# Fitting a nanobody to a DUF2087 protein

The surface this nanobody covers on its target, a DUF2087 domain-containing protein from Eubacteriales, centers on an exposed loop of charged and nonpolar residues, bordered by helices and a strand.

Target sequence: MDLKSELRNYLDDEGRLKLYPSKKKYKILSLMFFASKFEKGVSYTEKEVNEILDKAHTFNDRCLIRRELFNKGFLGRLDDCSKYWLEEKQPELNDFKLD

Starting nanobody: QVQLVETGGGLVQAGGSLRLSCAASGRSISKLNVAWFRQAPGTEREFVALIFRSDRTLYADSVKGRFVISRDNDKNMAYLQMNSLKSEDTAIYYCGAIEMIPPSEIYKASGYKYWGQGTQVTVSS

Co-folded model of the target and the binder:
Amino acid sequence: MDLKSELRNYLDDEGRLKLYPSKKKYKILSLMFFASKFEKGVSYTEKEVNEILDKAHTFNDRCLIRRELFNKGFLGRLDDCSKYWLEEKQPELNDFKLD
Amino acid sequence: QVQLVETGGGLVQAGGSLRLSCAASGRSISKLNVAWFRQAPGTEREFVALIFRSDRTLYADSVKGRFVISRDNDKNMAYLQMNSLKSEDTAIYYCGAIEMIPPSEIYKASGYKYWGQGTQVTVSS
């Protein structure tokens, strides 16, 4: 799957996400796009997650993206949010019911 | 418990090549970030290269274009192919590994948990 092609209407000329889509398919693709900015085997602080997300989008809503990445199973975290990591098994589009 | 054993060091003339090997045991190398560091006498251990669990790689500027890090998950081995060797590359080379690494620790020896004994590389002019 080519995320850049699928998200072309949502990305600016610098490859940053311009808005968080309303349609569920494109929300999931956007989360896959954000997850691609993280490295497996790396443990991140919340500040480091925020810095990565800030560089990848333009609508100034890092908290939404971070929460969605966790809730949808892309990132794991400690209960106190002191560390985040990319989950070993990444969700795929067909893991979600697309209405 | 992870054990790492380096092999492949030796004496080589400038411009030559060597391939270092890092045999892992106790855990699948696919679960590890694996790095090579080196240490010349009187210096601190210096970052050389890293292969992430994802197979993405990073190199020190001093070795870019000359060294290639790789791994073979089936053989539980990591490798460092060293080409166009210079006298400045003379050092003990160490294989280091860790399951999860903070970004601030990637280039530091203190960021890695498991270490081999090291293998000497000597580049003669």
């Amino acid at each position: 799957m080519d995320l850049k092609s699928e998200l072309r209407n949502y990305l600016d000329d610098e490859g940053r996400l311009k808005l968080y889509p309303s349609k569920k398919k494109y929300k999931i693709l956007s989360l896959m796009f954000f997850a691609s900015k993280f490295e497996k085997g790396v443990s991140y602080t919340e500040k480091e997650v925020n810095e990565i997300l800030d560089k990848a989008h333009t609508f100034n809503d890092r908290c939404l993206i971070r929460r969605e990445l966790f809730n949808k199973g892309f990132l794991g975290r400690l209960d106190d949010c002191s560390k985040y990591w990319l989950e070993e098994k990444q969700p795929e589009l067909n893991d979600f019911k697309l209405d | 418990q992870v054990q790492l054993v380096e092999t492949g060091g030796g004496l080589v003339q400038a411009g030559g090549s060597l391939r270092l090997s890092c045999a892992a045991s106790g855990r699948s190398i696919s679960k590890l970030n694996v790095a090579w560091f080196r240490q010349a006498p009187g210096t601190e251990r210096e970052f050389v290269a890293l292969i992430f669990r994802s197979d993405r790689t990073l190199y020190a500027d001093s070795v870019k274009g000359r060294f290639v890090i790789s791994r073979d998950n089936d053989k539980n081995m990591a490798y460092l192919q060293m080409n166009s060797l210079k006298s400045e590359d003379t050092a003990i080379y160490y294989c280091g590994a860790i399951e999860m690494i903070p970004p601030s620790e990637i280039y530091k020896a203190s960021g890695y948990k498991y270490w081999g004994q090291g293998t000497q590389v000597t580049v003669s002019s």

Nothing here was measured: both the structures and the outcomes are computed predictions. Residues are numbered sequentially along each chain, without an antibody numbering scheme. Every substitution is in one of the binder's recognition loops, CDR1 to CDR3, and each variant is made from and compared with the running best.

## 1. D55G+T57A

Binder residues D55 and T57 lie in CDR2, and neither keeps a hold on the target. Is D55G+T57A a gain-of-affinity change?

Yes, predicted affinity improves, and this variant becomes the running best. G55 and A57 make no lasting contact either, while binder R56 stops resting against target E39. The contacts do not explain the gain, and neither substitution can be credited alone.

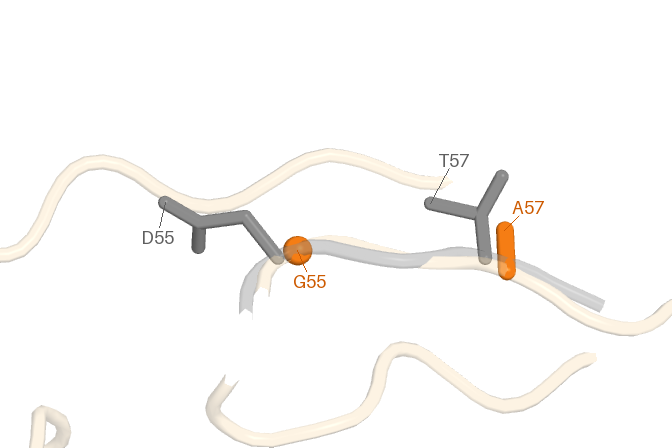
D55G+T57A, with old side chains gray and new ones orange; target residues, blue in close-ups, are too distant to appear here. In every panel, a dashed line is a polar contact in that particular model; some don't hold up in repeat predictions, and the text doesn't count them.

## 2. S54R

In CDR2, S54 forms a hydrogen bond with target E39. Weaker or stronger: the binder with S54R?

Stronger, by prediction, so S54R is carried forward. The arginine hydrogen-bonds to the backbone of target F38 and lies against target K40. Elsewhere, binder K31 gains a salt bridge to target E88, and binder R53 and R56 settle against target K40 and E39, respectively. Arginine's long reach probably lets it engage more of the loop, and its positive charge suits the acidic residue nearby.

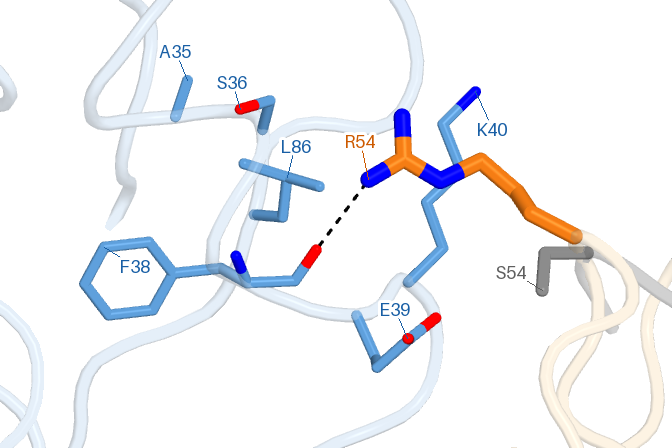
S54R beside target F38, E39 and K40.

## 3. R53T

R53 in CDR2 leans on target K40 and forms a salt bridge with target E88. Would R53T be a step backward for this binder?

Yes, modelled binding worsens, and R53 stays. Threonine only grazes target K40 and G41, and seems too short, as well as uncharged, to take over the link to E88. Binder R54 gains a salt bridge to target E39 and binder M100 meets target W85, but these apparently do not make up the loss.

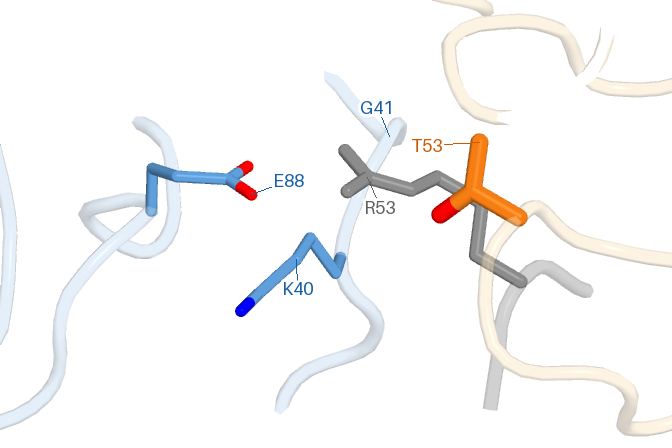
R53T with target K40, G41 and E88.

## 4. R54S+I98S

Binder R54 engages target F38 and K40, whereas I98 in CDR3 has no consistent partner on the target. Up, down, or flat: binding after R54S+I98S?

Down, in the prediction, so the running best stands. S54 returns to its hydrogen bond with target E39, S98 stays out of steady contact, and binder M100 touches target W85. Binder R53 and R56 lose their packing against target K40 and E39. Undoing the favorable S54R is the likely cause, though I98S may contribute.

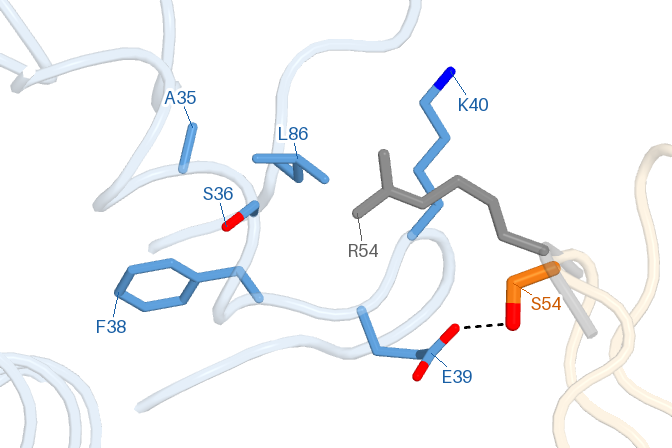
R54S near target F38, E39 and K40.

## 5. R54P

The same CDR2 arginine, which bonds to the backbone of target F38 and rests on K40, now becomes proline. Can you tell whether binding gets worse or better with R54P?

Much worse, the prediction says, and R54 is retained. Proline still touches target K40 but cannot donate the hydrogen bond to F38. Binder K31 loses its salt bridge, binder R53 shifts from target K40 to G41, and binder N33 also closes on G41. Besides removing a bond and a charge, the rigid ring may reshape CDR2.

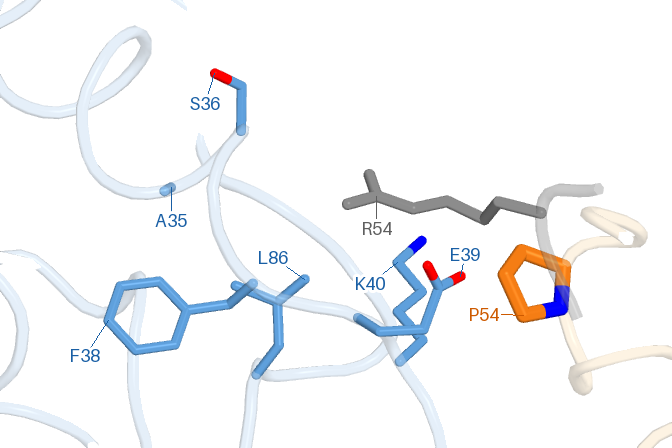
R54P alongside target F38, E39 and K40.

## 6. M100Y

M100 in CDR3 lies across target G41, V42 and S43. Is M100Y a gain-of-affinity substitution?

No, it reduces predicted affinity and is set aside. Tyrosine contacts target G41 and W85 but gives up V42 and S43, and binder R56 no longer packs against target E39. A stiff aromatic ring probably follows this loop less closely than flexible methionine does.

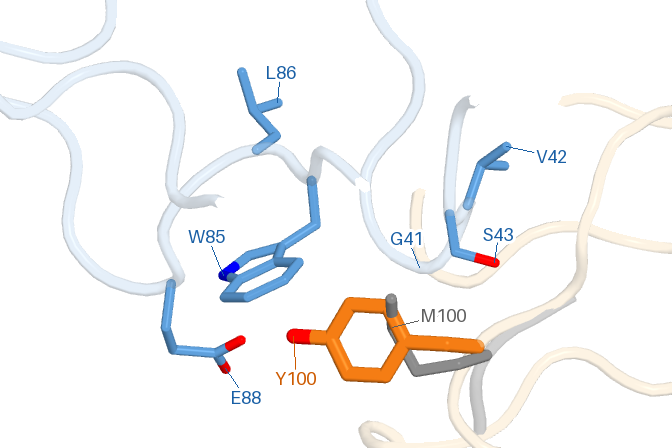
M100Y with target G41, V42, S43 and W85.

## 7. M100T

Here the binder methionine covering target G41 to S43 gives way to a small, polar residue. Weaker or stronger: the binder with M100T?

Far weaker, as modelled, so M100 remains. The variant cannot be placed reliably on the target, which leaves no new contacts to interpret. Threonine plausibly lacks the length and nonpolar surface to span this stretch.

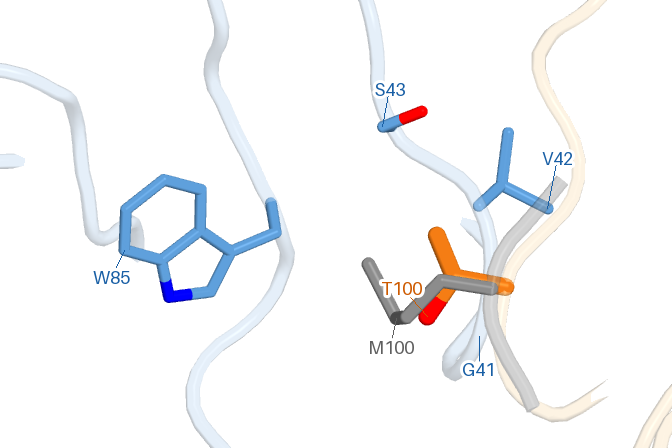
M100T overlaid on the earlier design's pose, with target G41, V42, S43 and W85.

## 8. I101W

I101 in CDR3 pairs with target G41 and S43 through hydrogen bonds between the backbones. Would I101W be a step backward?

Yes, predicted binding falls steeply, and the substitution is dropped. No trustworthy bound arrangement emerges. Even backbone contacts can depend on the side chain: isoleucine branches at its beta carbon and favors an extended chain, whereas bulky tryptophan may crowd or distort the pairing.

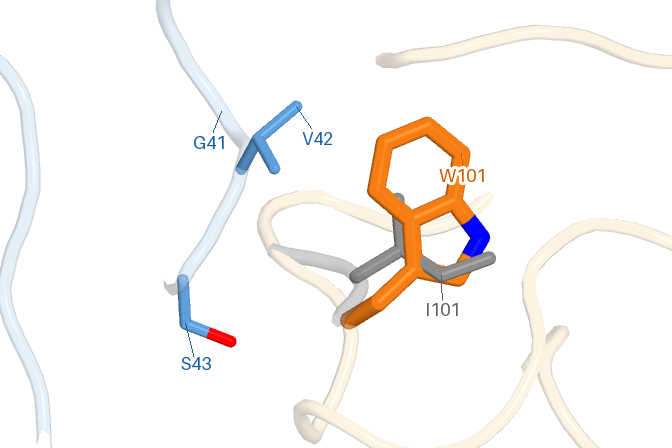
I101W superimposed on the earlier design's pose, beside target G41, V42 and S43.

## 9. F52Y+E99D

F52 in CDR2 sits against target E39 and V42, while E99 in CDR3 just brushes target G41. Up, down, or flat: binding after F52Y+E99D?

Sharply down, as computed, leaving the running best unchanged. The binder's position on the target becomes uncertain. Tyrosine's hydroxyl might fit poorly in a snug site, or the shorter aspartate might unsettle CDR3, but this variant cannot separate the two.

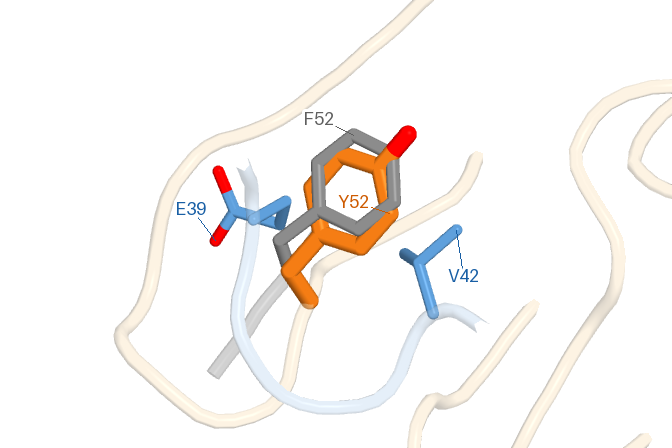
F52Y next to target E39 and V42.

## 10. P103L

P103 in CDR3 nestles against target V42, Y44 and E48. Does binding get worse or better with the P103L variant?

Better, according to the prediction, and this is the new running best. Leucine keeps those neighbors and adds a hydrogen bond between its backbone and that of target S43, although binder K31 loses its salt bridge to target E88. Unlike proline, leucine has a backbone NH to donate, so it probably extends the pairing while still covering the nonpolar patch.

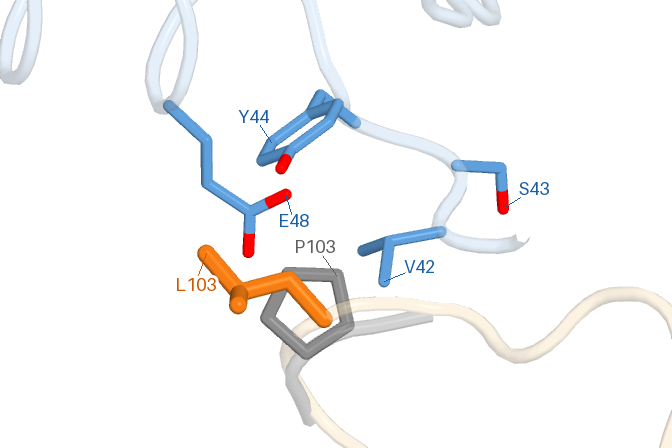
P103L among target V42, S43, Y44 and E48.

## 11. L103S+S104Y

Binder L103 now covers target V42, Y44 and E48 and bonds to the backbone of S43; its neighbor S104 only skims target E48. Is L103S+S104Y a gain-of-affinity change?

No, predicted affinity drops greatly, and neither substitution is kept. S103 preserves the backbone bond and adds a hydrogen bond to target E48, but leucine's packing is gone. Y104 hardly reaches target E48. Lost nonpolar contact is a likely explanation, though the tyrosine could share the blame.

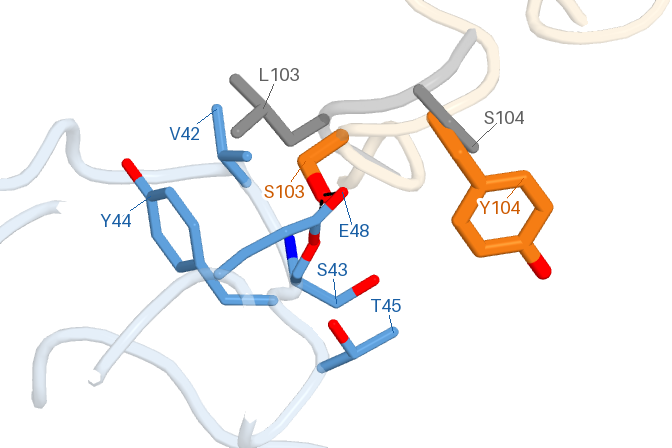
L103S+S104Y with target V42, S43, Y44 and E48.

## 12. I101V

Binder I101, whose backbone pairs with target G41 and S43, has its side chain shortened by one carbon. Weaker or stronger: the binder with I101V?

Neither: expected binding is about the same, and the running best keeps isoleucine. Valine makes the same backbone bonds, and binder K31 regains its salt bridge to target E88. Being compact and beta-branched too, valine presumably supports the same backbone shape.

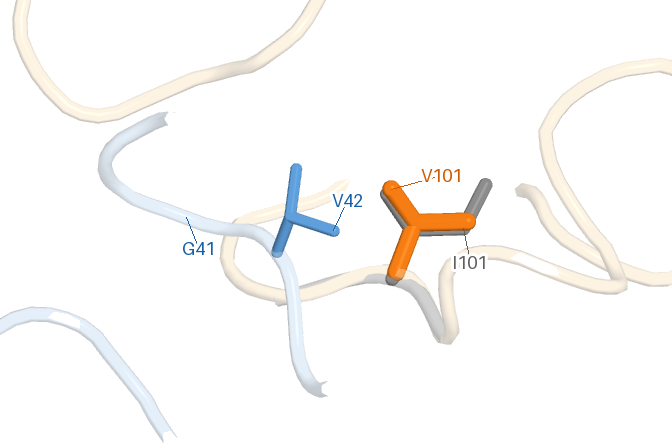
I101V beside target G41 and V42.

## 13. F52I

The ring of binder F52 presses against target E39 and V42. Would F52I be a step backward for this binder?

Yes, a large one in predicted binding, so F52 stays. Isoleucine touches the same residues, while binder R53 loses its packing against target K40 and binder M100 picks up target W85. These shifts hardly explain so great a loss. The flat ring may provide a fit that a branched side chain cannot copy.

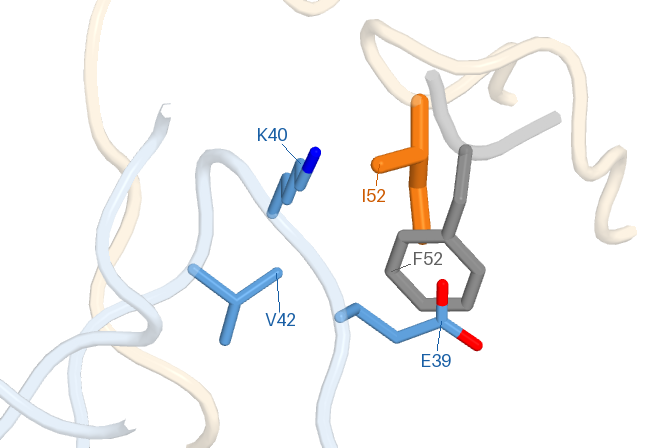
F52I with target E39, K40 and V42.

## 14. R56W+I101R

R56 in CDR2 forms a salt bridge with target E39, and I101 in CDR3 bonds to the backbone of target G41 and S43. Up, down, or flat: binding after R56W+I101R?

Far down, by prediction, and the variant is discarded. It has no dependable placement on the target. Tryptophan cannot form the salt bridge, and a long, charged residue at 101 may disturb the backbone pairing. Either or both could be responsible.

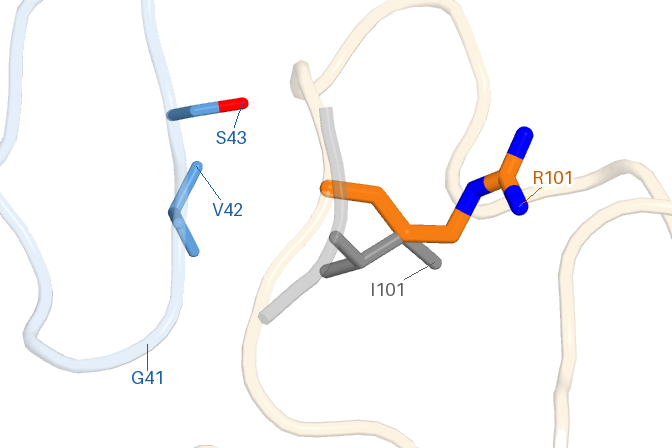
I101R overlaid on the earlier design's pose, with target G41, V42 and S43.

## 15. N33H+R53K

N33 in CDR1 hydrogen-bonds to the backbone of target G41, while binder R53 lies along target K40 and pairs with the charge of E88. Can you tell whether binding gets worse or better with N33H+R53K?

Worse, as modelled, so the running best holds. Both new residues preserve those interactions, and H33 also presses on target G41, but binder M100 loses touch with target S43. The larger histidine might displace CDR3, or lysine might make a poorer salt bridge; the cause is unresolved.

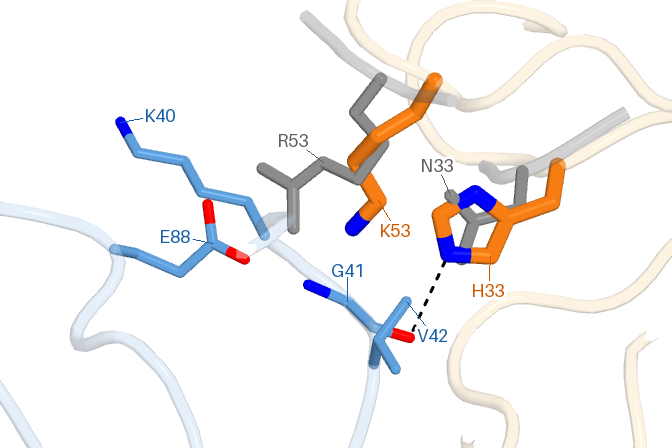
N33H+R53K near target K40, G41, V42 and E88.

## 16. K31L

In the running best, K31 of CDR1 makes only glancing contact with target E88. Is K31L a gain-of-affinity substitution?

No, predicted affinity is essentially unchanged, and K31 is kept. Leucine finds no steady partner on the target. This position seems peripheral, which fits the way its salt bridge comes and goes without tracking the outcomes.

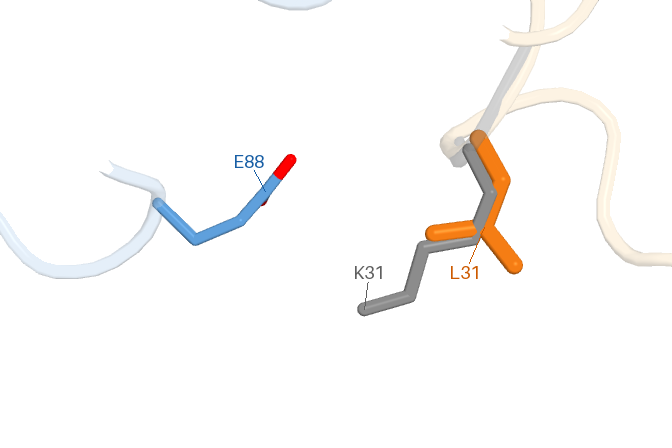
K31L with target E88.

## What does this target want from a binder?

The best design overall carries S54R+D55G+T57A+P103L. It is predicted to bind far better than the starting nanobody, and its interface is modelled with confidence.

Final sequence: QVQLVETGGGLVQAGGSLRLSCAASGRSISKLNVAWFRQAPGTEREFVALIFRRGRALYADSVKGRFVISRDNDKNMAYLQMNSLKSEDTAIYYCGAIEMIPLSEIYKASGYKYWGQGTQVTVSS

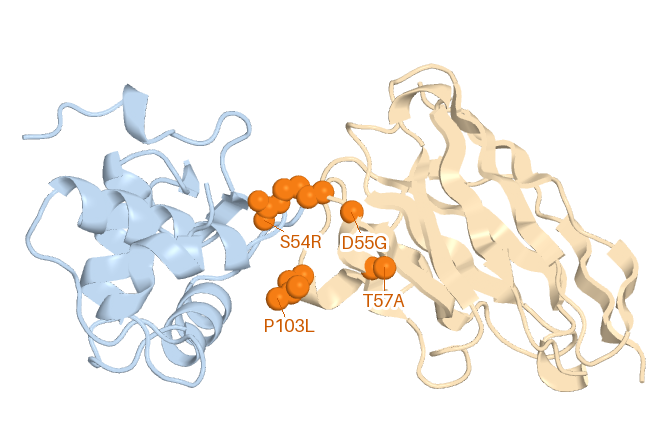
The whole final complex, with the target pale blue, the binder pale orange and side chains that differ from the start as orange spheres.

The predictions favor a CDR3 that pairs its backbone with target G41 and S43 and surrounds that pairing with nonpolar side chains. That means flexible methionine at 100, beta-branched isoleucine or valine at 101, and leucine at 103, which offers a backbone NH while covering target V42 and Y44.

In CDR2 they favor phenylalanine at 52, against target E39 and V42, along with arginines that meet the target's acidic residues. Binder R53 reaches target E88, binder R54 and R56 form salt bridges with target E39 in the final design, and R54 also bonds to the backbone of target F38. The small binder residues G55 and A57 are favored as a pair, for unclear reasons. In CDR1, N33 bonds to the backbone of target G41, while position 31 accepts either lysine or leucine.

The predictions argue against threonine at 53 or 100, proline at 54, isoleucine at 52, tyrosine at 100 and tryptophan at 101. Even similar-looking replacements call for care, since a variant can keep the same contact partners and still lose predicted affinity.